# Mutating an antibody Fv against a Mycobacteroides DUF732 protein

Target, a DUF732 domain-containing protein from Mycobacteroides: MKVGRVSTLVGMAFLSLVNVTTPAARADDTDAEFVRQLNAAGIQTTGTKTGIGNDGRFICNALKMGYAQTSVQYYVKSQYPGYNEANARRFMSIATSTYCPNL

Starting Fv, with heavy chain (HC) and light chain (LC) each numbered sequentially: VH: QVQLVQSGAEVKKPGASVKVSCKASGYTFTDYSISWVRQAPGQGLEWMGVIFDGDQTKYAQKLQGRVTMTTDTSTSTAYMELRSLRSDDTAVYYCARTRKGPFDVWGQGTTVTVSS VL: DIQMTQSPSSLSASVGDRVTITCRASEDIYDLLSWYQQKPGKAPKLLIYAASTLQTGVPSRFSGSGSGTDFTLTISSLQPEDFATYYCQQYLFPATFGQGTKLEIK

Here is the predicted structure of the unmutated complex.
């Protein structure tokens, strides 16, 4: 069987390759959910989705290790200097609910 | 019984790297984080950084880019690697475990000498 | 970073003296402060945490007080084995140390 159908598949594959290279398709679902909830709470974020997710996981680990909430809140403000106390606490709450809900 | 035992003394040339190990025993390794602290001859204590379970780290800003901290939970061992060594990196390097912030158990220290 | 300033840098005292060492934080650290003793050639040893809580096994002549920015370590009756350098450390995250206080026994 001649595969003039191969030309059609190659054409579709070309379109797929162009569209598949978008960076958004590679985002971690958990990190995307974290950023989405921060945005929904009106909390501005800076940096990459992965970087923000790493901060969220760090918060969770520190709280699991028994660090006081004030210590972890100080860390958040050091990473996001524009945050007031309310934003830092809300960032921590959303991080906890996202990365360590059993805390 | 709770112990942190560090690897032996090292002599290095400028530009080299050093990797110090810290083996924990007598407790559940993942229940504590490990901090690294150094002390140059005749000087005070300088915090270098911390590693939590799951490879989450925070480094002192002056060492950012030159230091890597890791753990191997299967051997209950923490590692600190310092790269691009300079003579002012000559110090005793300590590991210390921490939970809630205080450093309640310290390793014996590892002397690293950087000389031409 | 939170800067910790100890005072004095060194002092000399006699056995039996009451000794006071102070530590000041550049911003409010609540009670999140520990004190360490270090003897020559040895690793530091935790004495006090949470500003005033004595670590298990530490003699009761050691005490800590303070909150906020100003903290004090007191040795009520100095003993020969108390010759050492003392460090405060804040543990808001990340930790920083004071520069140390060297205690010499006359």
């Amino acid at each position: 069987m001649k595969v003039g159908r191969v030309s059609t598949l190659v054409g579709m594959a070309f379109l797929s390759l162009v569209n598949v290279t978008t960076p958004a398709a590679r985002a971690d679902d958990t990190d995307a959910e974290f950023v989405r909830q921060l945005n929904a709470a009106g909390i501005q974020t800076t940096g990459t989705k992965t970087g923000i997710g790493n901060d969220g996981r760090f918060i969770c680990n520190a709280l699991k290790m028994g660090y006081a909430q004030t210590s972890v809140q100080y860390y958040v403000k050091s990473q996001y200097p524009g945050y007031n106390e309310a934003n830092a606490r809300r960032f921590m709450s959303i991080a906890t609910s996202t990365y360590c809900p059993n805390l | 019984q709770v112990q942190l035992v560090q690897s032996g003394a090292e002599v290095k040339k400028p530009g080299a790297s050093v990797k110090v190990s810290c083996k924990a025993s007598g407790y559940t390794f993942t229940d504590y984080s490990i901090s690294w602290v150094r002390q140059a001859p005749g000087q005070g204590l300088e915090w270098m950084g911390v590693i939590f379970d799951g490879d989450q780290t925070k480094y002192a800003q002056k060492l950012q880019g030159r230091v890597t901290m890791t753990t191997d939970t299967s051997t209950s061992t923490a590692y600190m690697e310092l790269r691009s060594l300079r003579s002012d990196d000559t110090a005793v390097y300590y590991c210390a475990r921490t939970r809630k912030g205080p450093f309640d158990v310290w390793g014996q220290g590892t002397t690293v000498t950087v000389s031409s | 970073d939170i800067q910790m300033t100890q005072s004095p840098s060194s002092l000399s005292a006699s056995v039996g003296d009451r000794v006071t060492i102070t530590c000041r934080a550049s911003e409010d650290i609540y009670d999140l402060l520990s004190w360490y003793q270090q003897k020559p050639g040895k690793a530091p040893k935790l004495l006090i945490y949470a500003a005033s809580t004595l670590q298990t096994g530490v003699p009761s002549r050691f005490s800590g007080s303070g909150s906020g920015t100003d903290f004090t370590l007191t040795i009520s009756s100095l003993q020969p084995e108390d010759f050492a350098t003392y460090y405060c450390q804040q543990y808001l995250f990340p930790a920083t140390f004071g520069q140390g206080t060297k205690l010499e026994i006359k």

Every structure and binding effect here is a computed prediction, presumably reasonable but not measured.

## Mutant 1

Q: HC Gln56, in CDR-H2, lies against target Arg57 and Phe58, while LC Ala95, in CDR-L3, has no steady target contact. Would HC Q56L with LC A95P make binding worse or better?

A: Far better, by prediction, and this mutant becomes the template. HC Leu56 keeps both contacts and adds target Asn61, though LC Tyr30 loses target Thr70 and LC Phe93 loses target Tyr67. Leucine may suit the nearby aromatic ring, and proline, still without steady contact, may stiffen its loop. Neither mutation is tested alone.

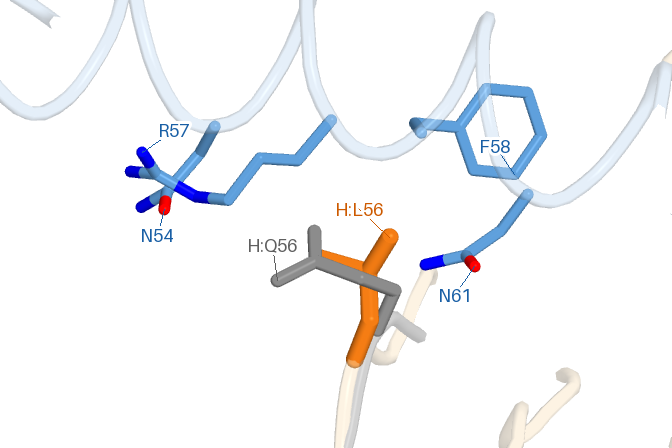
HC Q56L beside target Asn54, Arg57, Phe58 and Asn61, with the old side chain gray, the new one orange and target residues blue. Here and below, any dashes link polar atoms that lie close in one sampled model; only those that persist from model to model count as bonds in the text.

## Mutant 2

Q: LC Phe93, in CDR-L3, rests on target Phe58 and Tyr75. Should we worry about LC F93L?

A: No, it is predicted to enhance binding, and it joins the template. LC Leu93 touches target Phe58 and Tyr67, and its backbone hydrogen-bonds to target Ser71 and the backbone of target Tyr75. HC Lys58 also shifts a hydrogen bond from target Tyr75 to Gln79. The smaller side chain probably lets the loop settle close enough for its backbone to bond.

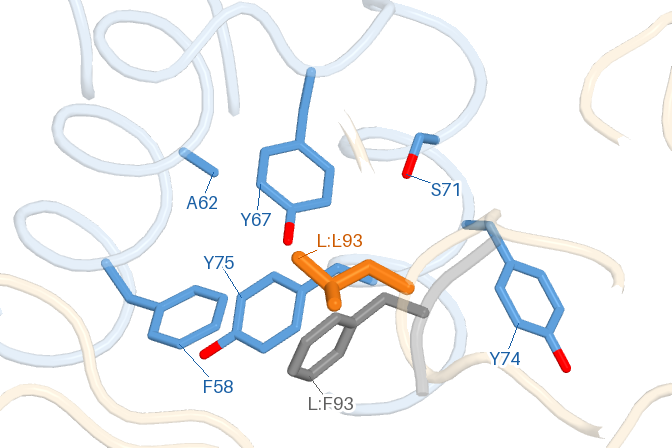
LC F93L among target Phe58, Tyr67, Ser71 and Tyr75.

## Mutant 3

Q: HC Thr57, in CDR-H2, grazes target Phe58, and HC Thr98, in CDR-H3, grazes target Tyr67. Would a mutant with HC T57P and T98V bind less well than the template?

A: Yes, less well in the prediction, so the template stays. HC Val98 sits against target Tyr67, but HC Pro57 has no steady contact. Some hydrogen bonds form elsewhere, while those from HC Lys58 to target Gln79 and LC Leu93 to target Tyr75 disappear. Proline may distort the strand carrying HC Lys58.

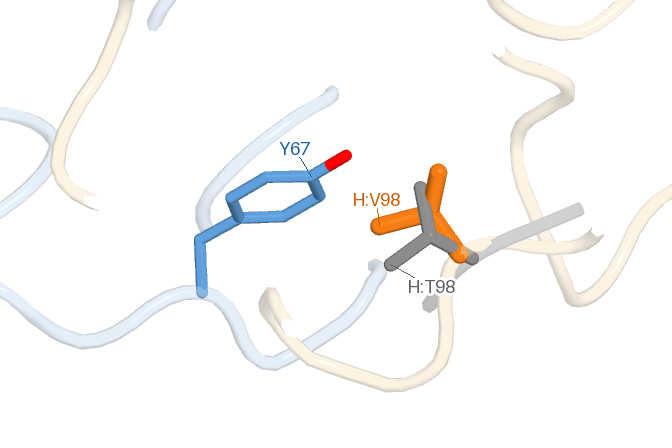
HC T98V next to target Tyr67.

## Mutant 4

Q: LC Leu92, in CDR-L3, contacts target Ser71 and Tyr74. Where does LC L92R stand relative to the template?

A: Far behind in predicted binding. Arginine keeps both contacts and hydrogen-bonds to the backbone of target Thr70, but neighbouring LC Leu93 loses its backbone bonds to target Ser71 and Tyr75. Fitting in the long, charged side chain probably shifts the loop, costing more than the new bond returns.

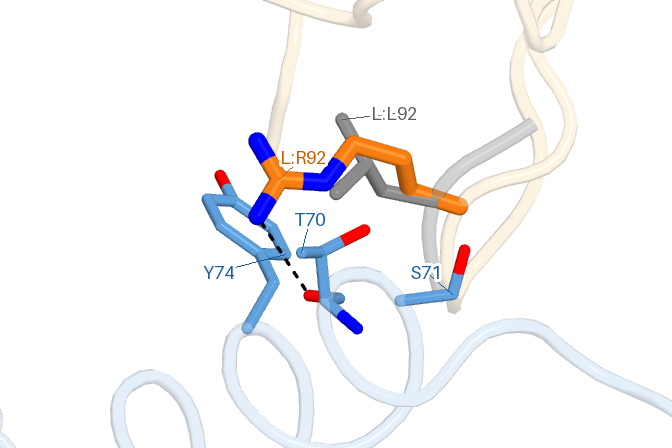
LC L92R with target Thr70, Ser71 and Tyr74.

## Mutant 5

Q: HC Leu56 nestles against target Arg57, Phe58 and Asn61. Should HC L56Y be avoided?

A: Yes, predicted binding drops sharply. Tyrosine still reaches target Arg57 and Asn61 but loses Phe58. A broad, rigid ring seems to fit this part of the helix less well than a compact, branched side chain.

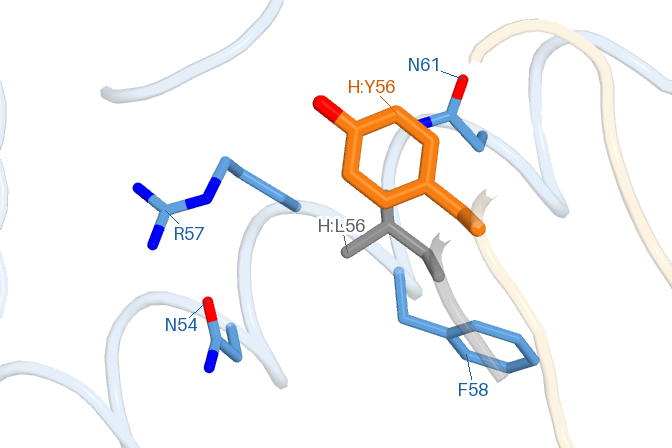
HC L56Y beside target Asn54, Arg57, Phe58 and Asn61.

## Mutant 6

Q: HC Thr57 makes only glancing contact with target Phe58. With HC T57P alone, is binding stronger or weaker?

A: Much weaker, as modelled. Proline has no steady target contact, and LC Leu32 loses target Ala68. Proline restricts the backbone and lacks an amide hydrogen, so it may disturb the shape of CDR-H2. The milder loss in mutant 3 suggests that HC T98V partly compensates there.

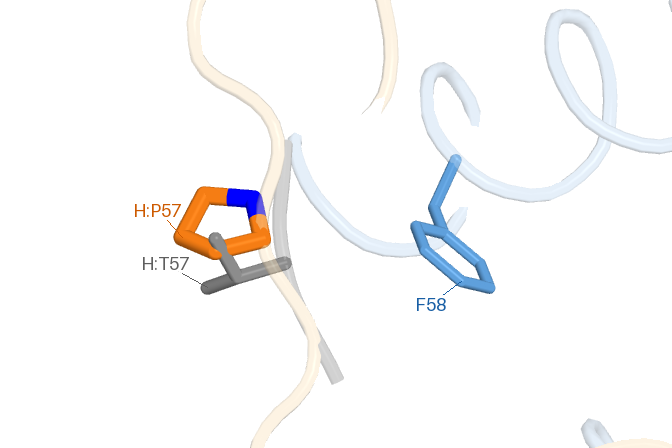
HC T57P near target Phe58.

## Mutant 7

Q: HC Arg99, in CDR-H3, leans on target Met65. LC Leu93 touches target Phe58 and Tyr67 and bonds through its backbone to target Ser71 and Tyr75. Would HC R99W with LC L93N make binding worse or better?

A: Far worse, by prediction. The Fv cannot be placed reliably on the target, so no contacts explain the result. Polar asparagine may suit the aromatic patch poorly, or tryptophan may be too bulky; their effects cannot be separated.

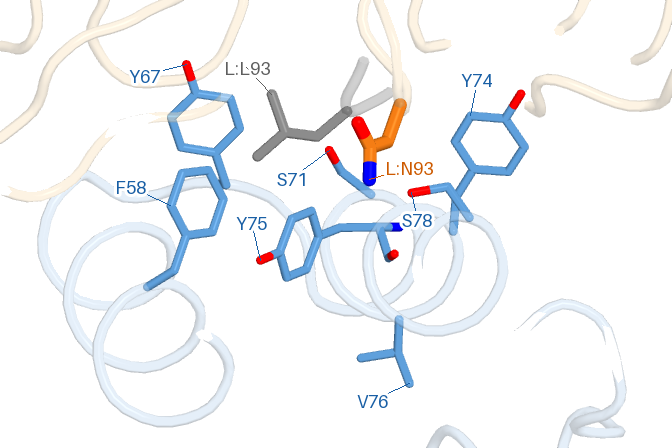
LC L93N, laid onto the template's pose, with target Phe58, Tyr67, Ser71 and Tyr75.

## Mutant 8

Q: HC Ser33, in CDR-H1, brushes target Met65 and Tyr67, and LC Leu32, in CDR-L1, rests on target Ala68. Is HC S33Q with LC L32Q cause for concern?

A: No, the pair is expected to improve binding, and both mutations enter the template. HC Gln33 lies against target Tyr67 and hydrogen-bonds to it, while LC Gln32 only skims target Ala68. HC Arg99 trades its packing against target Met65 for a bond to that residue's backbone, and HC Leu56 gains target Asn54. The longer reach of HC Gln33 is a plausible reason, though neither mutation is isolated.

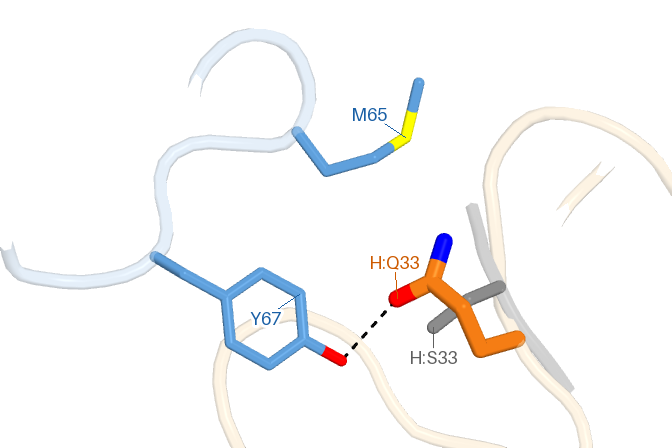
HC S33Q with target Met65 and Tyr67.

## Mutant 9

Q: LC Leu93 sits against target Phe58 and Tyr67, its backbone bonded to target Ser71 and Tyr75. Would LC L93F, restoring the starting residue, bind less well than the template?

A: Yes, far less well in the prediction, and no dependable bound structure emerges. This agrees with mutant 2: both residues are hydrophobic, so leucine's advantage probably lies in size and shape.

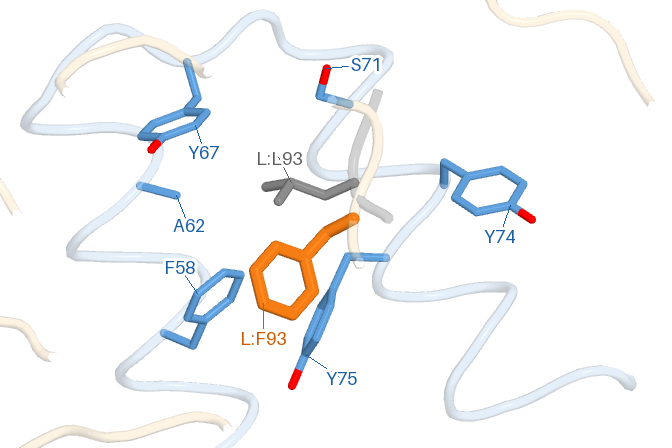
LC L93F among target Phe58, Tyr67, Ser71 and Tyr75.

## Mutant 10

Q: HC Lys100, in CDR-H3, lies over Gly66 in a target loop. Where does HC K100L stand against the template?

A: Far behind in computed binding, with a placement too uncertain to show why. Branched, nonpolar leucine may be a poor substitute for a flexible, charged side chain here.

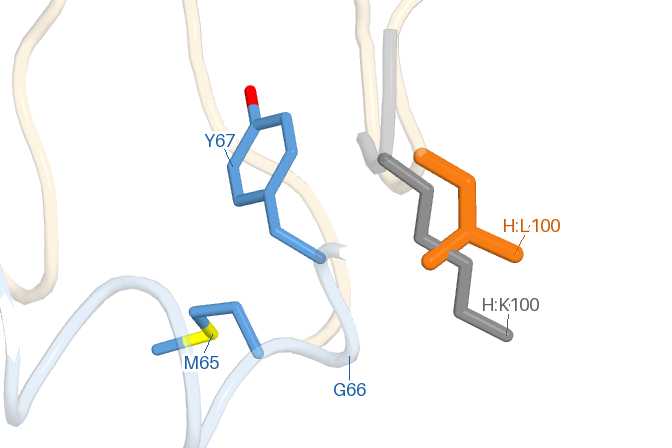
HC K100L beside target Met65, Gly66 and Tyr67.

## Mutant 11

Q: HC Asp53, in CDR-H2, hardly reaches target Asn61, and LC Leu92 contacts target Ser71 and Tyr74. Should HC D53E with LC L92M be avoided?

A: Yes, predicted binding falls steeply. Both new residues keep the old contacts, but HC Lys58 loses its bond to target Ser78 and its packing against target Gln79, and HC Arg99 loses its bond to target Met65. Either conservative mutation may nudge the Fv enough to loosen contacts elsewhere.

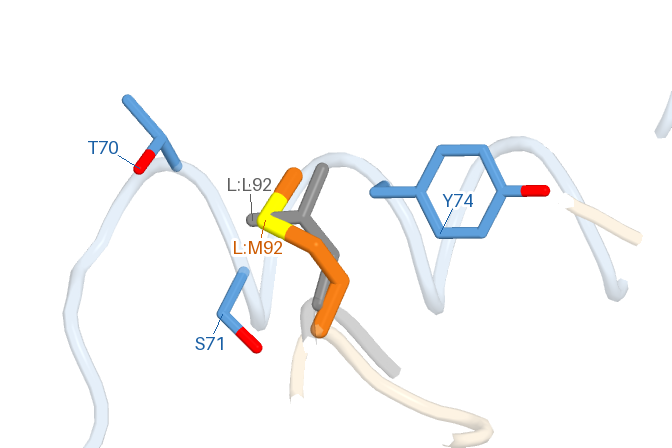
LC L92M with target Thr70, Ser71 and Tyr74.

## Mutant 12

Q: HC Phe52, in CDR-H2, fits against target Phe58, Asn61, Ala62 and Tyr67. Which word describes binding with HC F52Y, stronger or weaker?

A: Weaker, by a wide predicted margin. Tyrosine keeps target Phe58 and Asn61 but loses Ala62 and Tyr67. Although HC Gln33 gains contacts, HC Leu56 parts from target Asn54 and Phe58. The added hydroxyl probably lacks room in this largely nonpolar spot and displaces the loop.

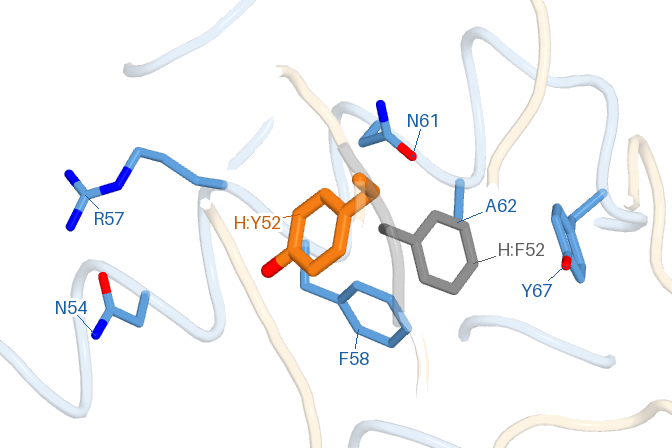
HC F52Y among target Phe58, Asn61, Ala62 and Tyr67.

## Mutant 13

Q: HC Thr57 grazes target Phe58, and HC Arg99 hydrogen-bonds to the backbone of target Met65. Would HC T57F with R99Y make binding worse or better?

A: Far worse, as computed. HC Phe57 still only grazes target Phe58, and HC Tyr99 brushes target Met65 without bonding. HC Leu56 also loses target Asn54 and Phe58. Losing arginine's flexible hydrogen-bond donor may matter, but so may the extra bulk in CDR-H2.

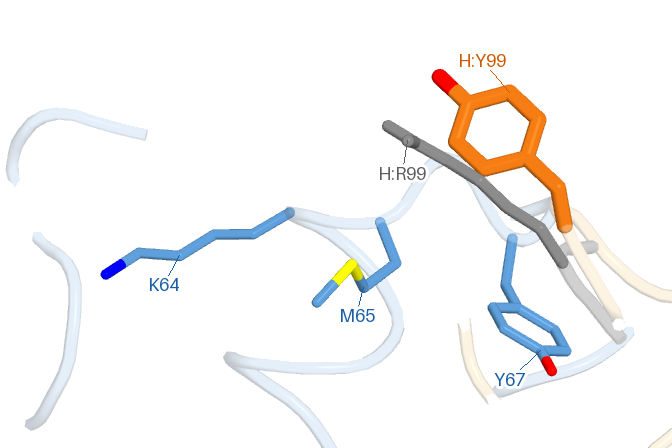
HC R99Y near target Lys64, Met65 and Tyr67.

## Mutant 14

Q: HC Asp53 lightly touches target Asn61, and LC Tyr30, in CDR-L1, rests on target Thr70. Should we worry about HC D53H with LC Y30R?

A: Yes, binding is predicted to worsen greatly. Both positions keep their contacts, and HC Leu56 loses target Asn54, which hardly explains so large a drop. Removing a negative charge and adding a positive one might be unfavorable at a site containing target Arg57 and Lys64.

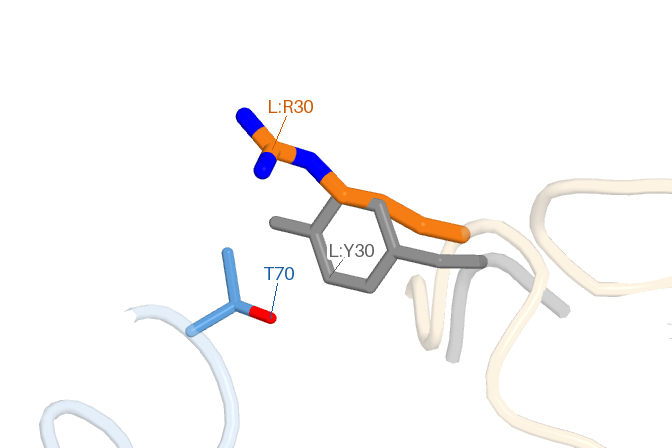
LC Y30R next to target Thr70.

## Mutant 15

Q: HC Arg99 bonds to the backbone of target Met65, and LC Pro94, in CDR-L3, lies against target Tyr74. Would a mutant with HC R99I and LC P94N bind less well than the template?

A: Yes, it is expected to bind far less well, and its contacts cannot be modelled reliably. Isoleucine's side chain cannot donate a hydrogen bond, and asparagine lacks proline's rigid ring. Either loss could be responsible.

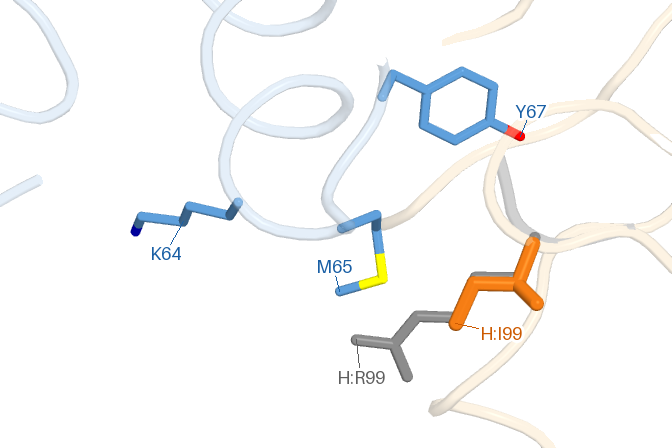
HC R99I, laid onto the template's pose, with target Lys64, Met65 and Tyr67.

## Mutant 16

Q: HC Lys100 contacts target Gly66. Where does HC K100M stand relative to the template?

A: Far behind in predicted binding, with no trustworthy bound arrangement to inspect. Methionine is unbranched and nearly as long as lysine, yet fares poorly, as leucine does. That suggests the charged amino group matters.

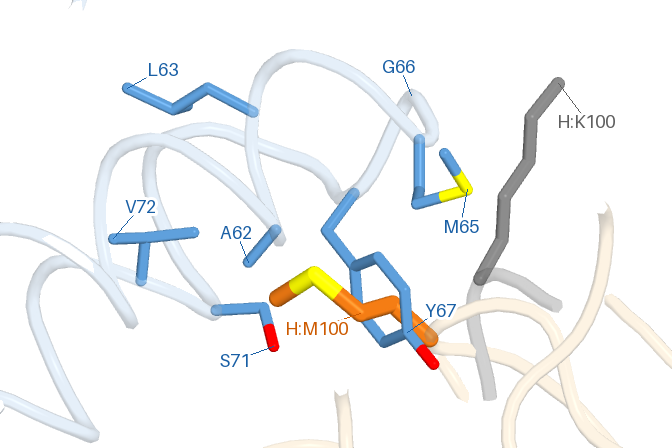
HC K100M, laid onto the template's pose, with target Met65, Gly66 and Tyr67.

## What this target wants from a binder

The best design is mutant 8, predicted to bind far better than the starting Fv. It carries HC S33Q and Q56L with LC L32Q, F93L and A95P.

Its sequence: VH: QVQLVQSGAEVKKPGASVKVSCKASGYTFTDYQISWVRQAPGQGLEWMGVIFDGDLTKYAQKLQGRVTMTTDTSTSTAYMELRSLRSDDTAVYYCARTRKGPFDVWGQGTTVTVSS VL: DIQMTQSPSSLSASVGDRVTITCRASEDIYDQLSWYQQKPGKAPKLLIYAASTLQTGVPSRFSGSGSGTDFTLTISSLQPEDFATYYCQQYLLPPTFGQGTKLEIK

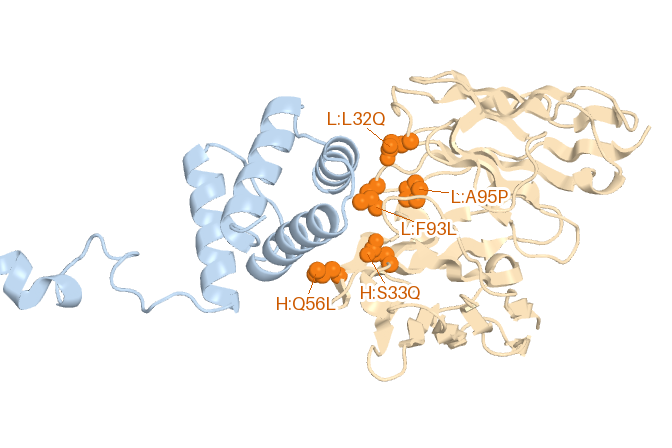
The whole final complex, with the target pale blue, the Fv pale orange and side chains that differ from the start as orange spheres.

The predictions favor closely fitted hydrophobic side chains around target Phe58: HC Phe52, HC Leu56 and LC Leu93. LC Leu92 and Pro94 cover target Tyr74, while the backbone of LC Leu93 bonds to target Ser71 and Tyr75.

Around this core, they favor long polar or positively charged side chains. HC Gln33 bonds to target Tyr67, HC Lys58 to target Ser78 and Gln79, and HC Arg99 to the backbone of target Met65, while HC Lys100 lies over target Gly66. Of these, only HC Lys100 is tested by single mutations.

The predictions argue against tyrosine at HC 52 or 56, phenylalanine at LC 93, arginine at LC 92, proline at HC 57 and nonpolar replacements for HC Lys100. Replacing HC Asp53 or Arg99 also looks risky, though that evidence comes only from paired mutations.